Interviewer: The target is acylphosphatase from Bacillota: MIRRHYYFSGEVQGVGFRFRCEQIASKLHLTGWCKNLYDGRVEVELQGEPLNVNMFVSQISKQPWIEITNVEESDQPVNKSEKKFTVRYY

The starting minibinder is: QRSPNDSIEALEPGVPVEVSPDLEVFVNGARIVSNRLLESSRSSDIYEVTTEDGRVYRIRFRFEN

Co-folded model of the target and the binder:
């Protein structure tokens, strides 16, 4: 089990990005959260098995209308008490 | 874009890997239930995976460059 933090830049707001995050995270059994940032980026944290975390990034990059121009990634400590993937609005 | 399984293959010869529309991964017809990273490079990762029947395989996930 690993946890990663991402900033996604590009055409990532107003294109269903957060909805797709929920769908893909559910399919891949990932927990975490996503939220829109005021600067136009989407911030995501993901937690789960390593293959599934990488599959998430591949899948979100292939969604209609989403165009990712930059991804900033960092490792995070695992949070074993986290049980859901949620959309945050603030 | 193409099928999700375009990026994933077993290291064992003749072992098929399939990815369902629900993103479940099947190796040799059995669903994987756990995985761990063995090796990482810029172009691919290698994982050890365990299928629901208890068998263990190695798969390669190729990154798009």
């Amino acid at each position: 089990m690993i946890r990663r933090h991402y900033y996604f830049s590009g055409e990532v707001q107003g294109v269903g990005f957060r909805f797709r995050c929920e769908q893909i995270a559910s399919k891949l059994h990932l927990t975490g959260w996503c939220k829109n940032l005021y600067d136009g980026r989407v911030e995501v944290e993901l937690q789960g098995e390593p293959l599934n975390v990488n599959m998430f990034v591949s899948q979100i990059s292939k969604q209609p209308w989403i165009e990712i121009t930059n991804v900033e990634e960092s490792d995070q400590p695992v949070n074993k008490s986290e049980k859901k993937f949620t959309v945050r609005y603030y | 874009q193409r099928s999700p399984n375009d990026s994933i293959e077993a290291l064992e010869p003749g072992v098929p890997v399939e990815v369902s529309p629900d993103l479940e991964v099947f190796v040799n017809g059995a669903r994987i239930v756990s995985n761990r990273l063995l090796e990482s490079s810029r172009s691919s990762d290698i994982y050890e995976v365990t299928t629901e029947d208890g068998r263990v395989y190695r798969i390669r996930f190729r990154f798009e460059n």

Designer: Every structure and binding outcome here is a prediction from modeled complexes, not a measurement.

Interviewer: What does L23W do to the binder?

Designer: L23, on strand 3, rests against the target's helical residues K27, L28 and Q59. Tryptophan is predicted to weaken binding. It touches target Q23, I24, K27 and Q59 and hydrogen-bonds to Q59, while binder D22 gains a salt bridge to K27. But the contact with L28 is gone, so leucine's fit may matter more than a wider reach.

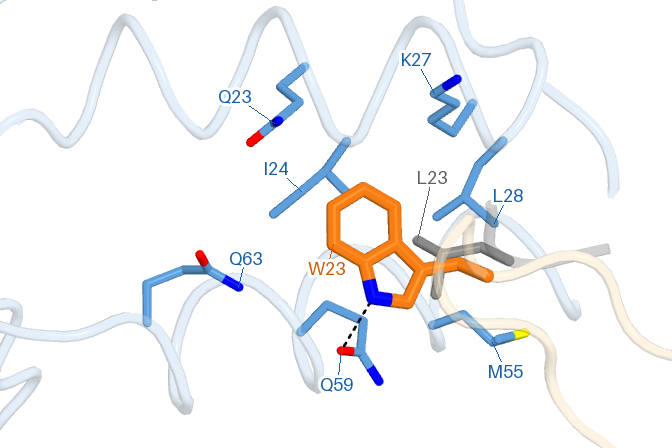
L23W, with the old side chain gray, the new one orange and target residues blue, including I24, K27, L28 and Q59. Throughout, dashed lines are the polar contacts of just the one model drawn; the description keeps to bonds found in a majority of the models.

Interviewer: And L23M, replacing that same leucine beside target L28?

Designer: This mutant is also less likely to bind, by the model, and has no reliable placement on the target. Methionine is hydrophobic too, so the site may prefer leucine's compact, branched shape to a flexible chain.

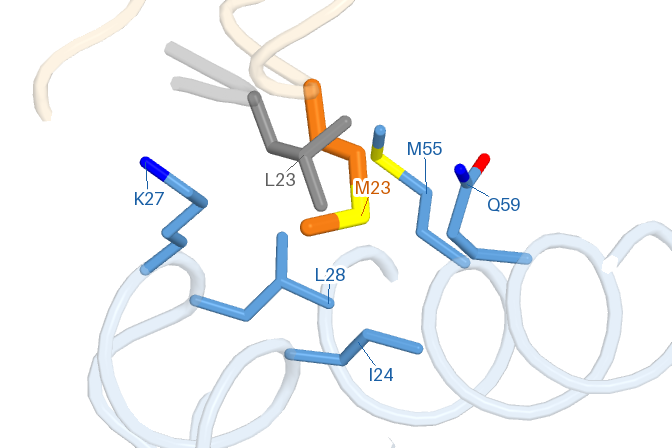
L23M beside target K27, L28 and Q59.

Interviewer: What about Y47R, on binder strand 5?

Designer: The tyrosine lies against target P50 and L51 and hydrogen-bonds to N54. The predicted effect is strongly negative, and no convincing complex emerges. Arginine can donate hydrogen bonds, but its charged, flexible side chain probably cannot replace a ring on that nonpolar patch.

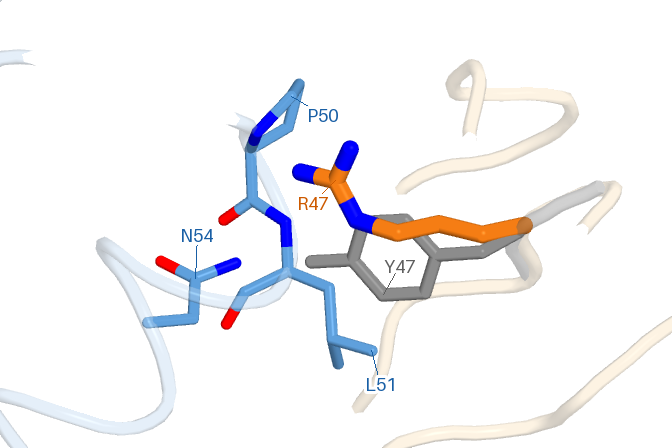
Y47R overlaid on the earlier design's pose, with target P50, L51 and N54.

Interviewer: How does D45P fare, on the same strand?

Designer: Binder D45 forms a hydrogen bond with target N54. Proline is predicted to weaken binding greatly, leaving the binder's position uncertain. Its side chain cannot make that bond, and its lack of a backbone NH may also disturb the strand.

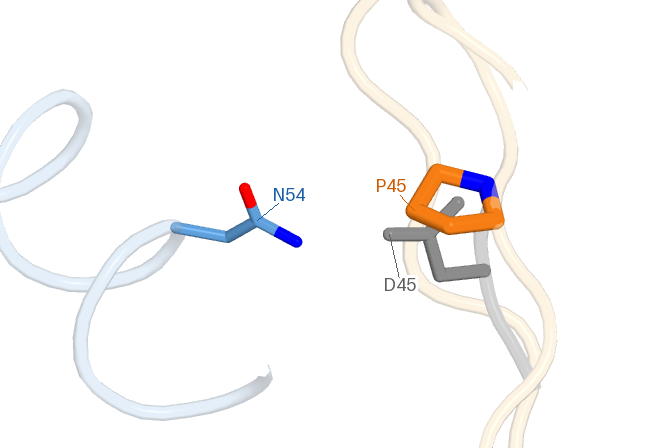
D45P with target N54.

Interviewer: What happens with N35L, on binder strand 4?

Designer: N35 touches target E49 and L51. Its backbone hydrogen-bonds to E49, and its side chain to E49, N52 and the backbone of L51. Leucine is predicted to be deleterious. The binder docks differently, with L35 against target V15 and W65. Leucine's side chain has no polar group, which suggests that the amide helps hold the original arrangement.

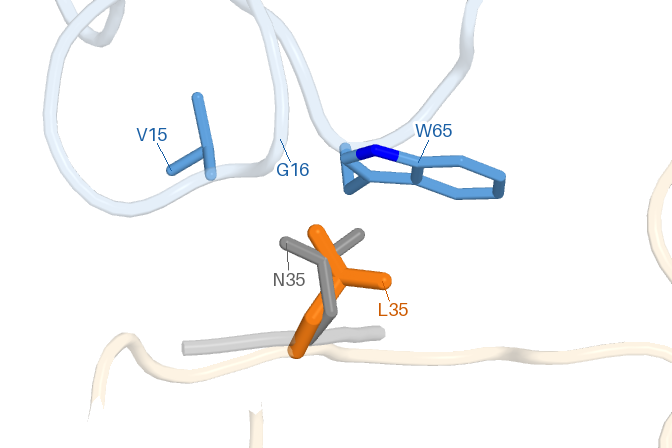
N35L with the old binder overlaid on the new pose, near target V15, G16 and W65.

Interviewer: And Y47A in the binder?

Designer: That removes the ring covering target P50 and L51, along with the bond to N54. The predicted effect is negative. Again the binding arrangement changes, now placing A47 against target V15. A methyl group is probably too small to cover the original patch.

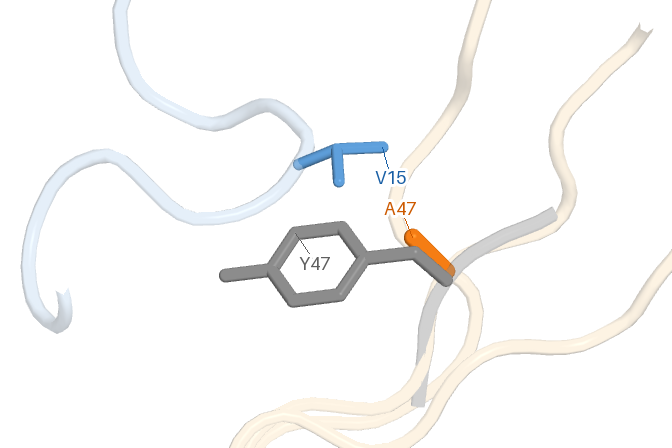
Y47A with the old binder overlaid on the new pose, near target V15.

Interviewer: What does the model make of D45Q, at the aspartate that bonds to target N54?

Designer: It rates the mutant less likely to bind. Glutamine still bonds to N54, but binder N35 loses its backbone hydrogen bond to target E49 and its bond to N52. The longer side chain may shift the binder enough to strain contacts elsewhere.

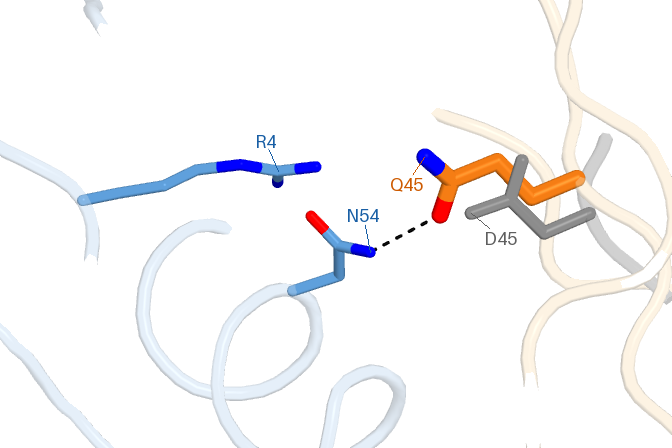
D45Q with target R4 and N54.

Interviewer: How about I8L, on binder strand 1?

Designer: I8 sits against target M55. Leucine is predicted to strengthen binding, although it only grazes target L51, so the contacts do not explain the gain. This mutant replaces the starting design as the template, the best design so far, on which substitutions are made and judged.

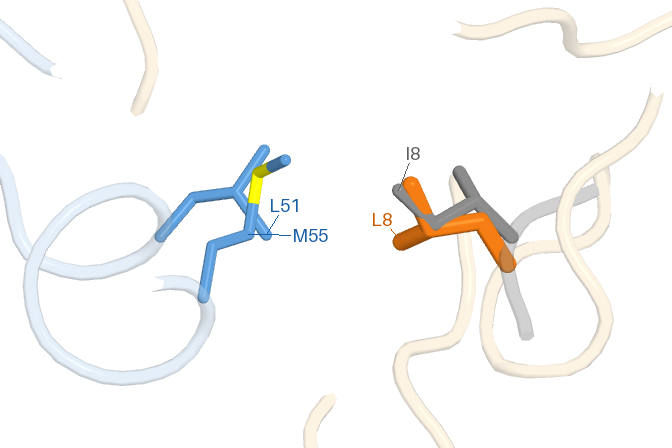
I8L beside target L51 and M55.

Interviewer: What does D45P do on this template?

Designer: The aspartate is still hydrogen-bonded to target N54, and replacing it is predicted to be deleterious. Proline merely brushes N54. Binder F63 comes to rest against that residue, but apparently cannot make up for the missing bond.

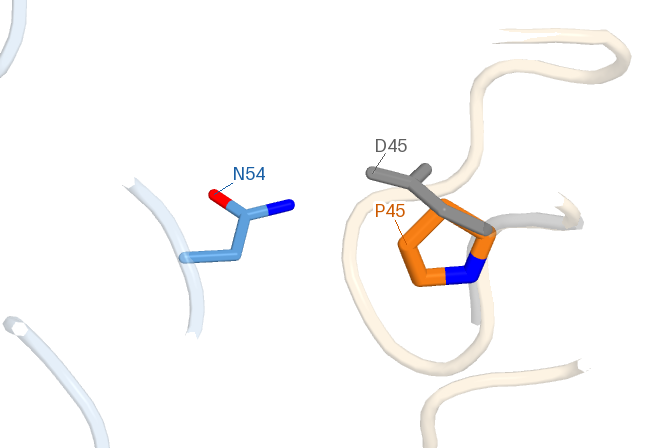
D45P near target N54.

Interviewer: And Y47K, at the binder tyrosine that meets target P50, L51 and N54?

Designer: By the model, this mutant is far less likely to bind, and it finds no dependable docking position. With arginine and alanine also unfavorable, the likely requirement is a broad aromatic surface, perhaps together with the hydroxyl.

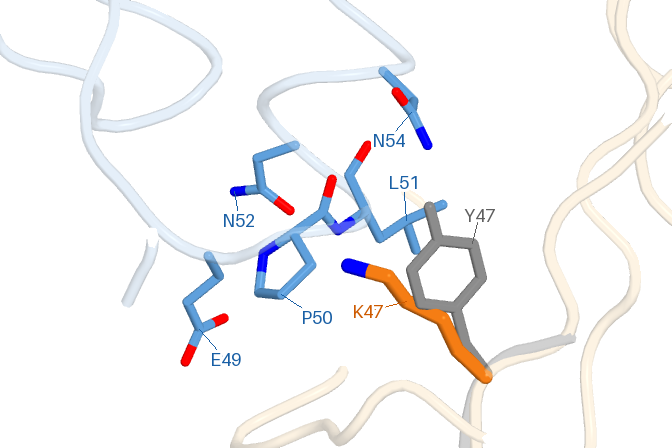
Y47K overlaid on the earlier design's pose, with target P50, L51 and N54.

Interviewer: What comes of L23N?

Designer: Binder L23 contacts target K27, L28 and Q59. Asparagine is predicted to weaken binding sharply, with no trustworthy bound structure. It is close to leucine in size but polar, so it probably suits neither L28 nor the hydrocarbon stretch of K27.

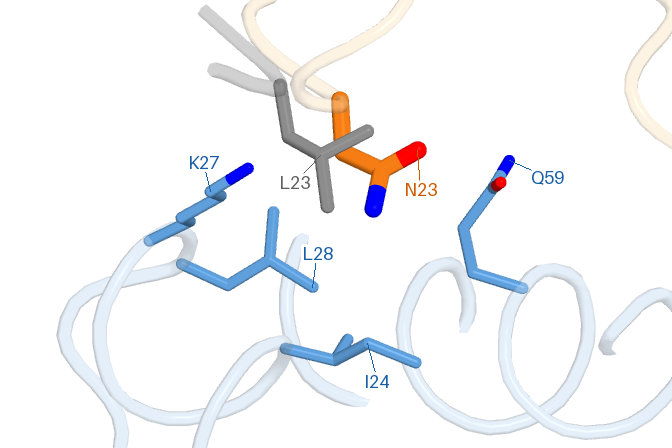
L23N beside target I24, K27, L28 and Q59.

Interviewer: How does V25I fare, on binder strand 3?

Designer: The valine leans on target M55. This substitution is predicted to be beneficial, and it joins I8L in the template. Isoleucine settles against target L51. It keeps the beta-branching that suits a strand, and its extra carbon plausibly helps it reach that leucine.

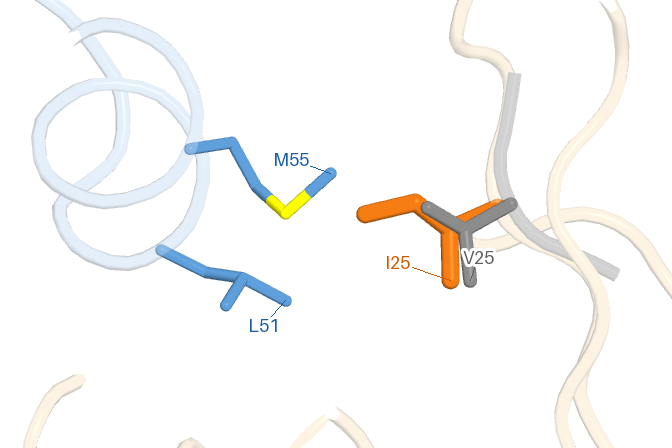
V25I with target L51 and M55.

Interviewer: With both of those in place, what about D45Q?

Designer: Binder D45 again starts out bonded to target N54, and the predicted effect is negative. Glutamine preserves the bond, but this time binder F61 loses contact with target S58. On both backgrounds, the extra length seems to cost a contact elsewhere.

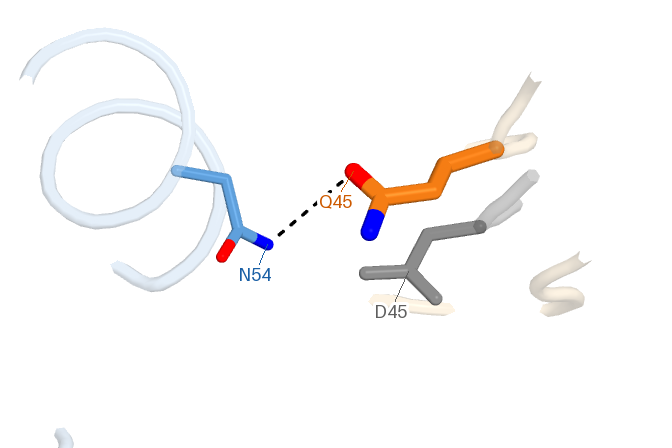
D45Q near target N54.

Interviewer: What does N35Q do?

Designer: In the template, binder N35 touches target L51 and hydrogen-bonds to its backbone and to N52, while its own backbone bonds to E49. Glutamine is predicted to strengthen binding and is carried forward. It keeps the L51 and N52 interactions and trades the backbone bond for packing against E49. Elsewhere, binder S7 gains a hydrogen bond to target S58, and binder V19 meets target M55. Unlike leucine, glutamine retains the amide, and its length may let the binder seat better.

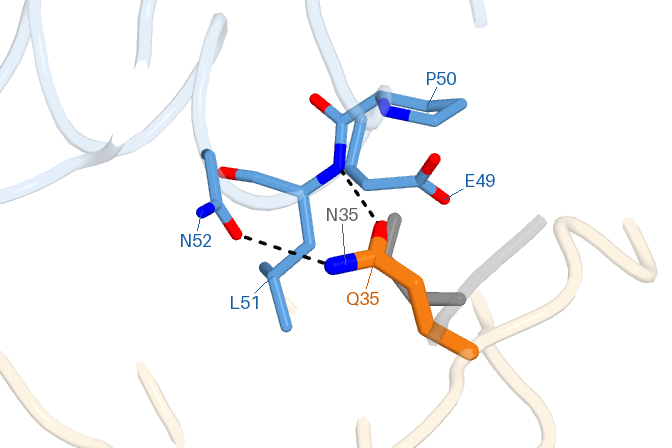
N35Q among target E49, P50, L51 and N52.

Interviewer: And I59R, on binder strand 6?

Designer: I59 makes only glancing contact with target L51. Arginine is predicted to be highly deleterious, and the model cannot place the mutant with confidence. So light a contact hardly explains that. Perhaps the isoleucine supports the binder's own fold, or a charge is poorly tolerated beside the nonpolar patch.

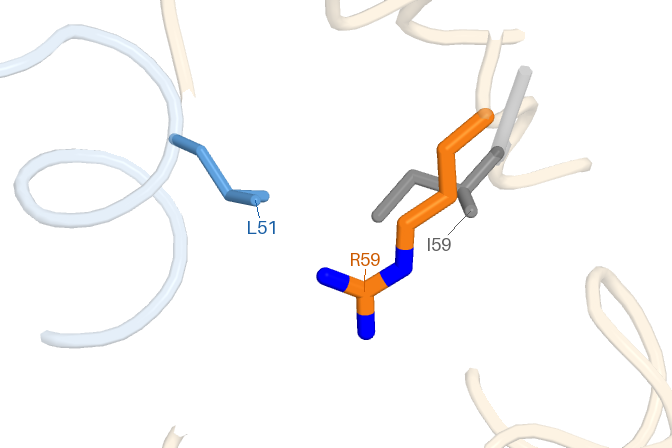
I59R overlaid on the earlier design's pose, with target L51.

Interviewer: What about I32L, in a binder loop?

Designer: I32 just skims target L51. The substitution is predicted to be about neutral, so the template keeps isoleucine. Leucine makes the same faint contact, as might be expected of a similar side chain with little part in the interface.

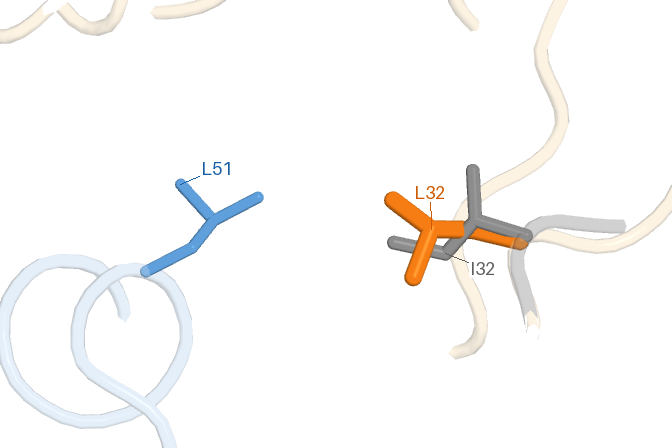
I32L near target L51.

Interviewer: Which design comes out best overall?

Designer: The one carrying I8L, V25I and N35Q, which by the model is far more likely to bind than the starting design: QRSPNDSLEALEPGVPVEVSPDLEIFVNGARIVSQRLLESSRSSDIYEVTTEDGRVYRIRFRFEN

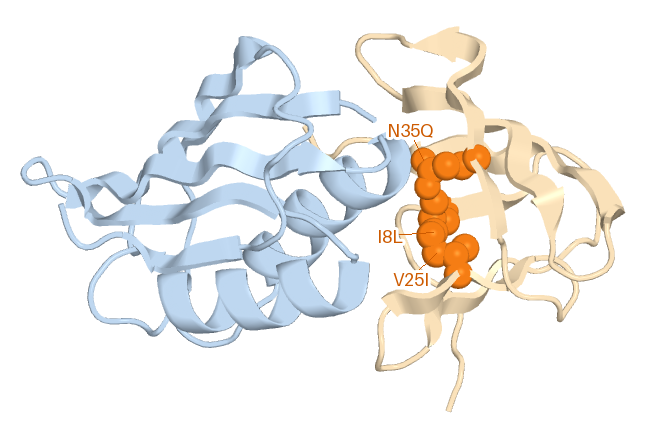
The whole final complex, with the target pale blue, the binder pale orange and the side chains that differ from the start as orange spheres.

Interviewer: So what does this target want from a binder?

Designer: The predictions favor nonpolar cover over its helical residues L51 and M55, bordered by hydrogen bonds. In the final complex, which is modeled with confidence, binder L8 and V19 cover M55, I25 covers L51, and F61 spans both. Binder position 23 favors leucine against target K27, L28 and Q59, over bulkier, more flexible or polar replacements. Position 47 favors tyrosine, which lies on target P50 and L51 while bonding to N54.

Among the binder's polar contacts, length appears to matter: the short aspartate is preferred at 45 for target N54, and the longer amide of glutamine at 35 for target N52 and the L51 backbone. The predictions argue against positive charge at binder 47 or 59, alanine at 47, proline or glutamine at 45, and exchanging the amide at 35 for leucine. Each predicted gain comes from keeping a side chain's chemistry while adjusting its shape or reach.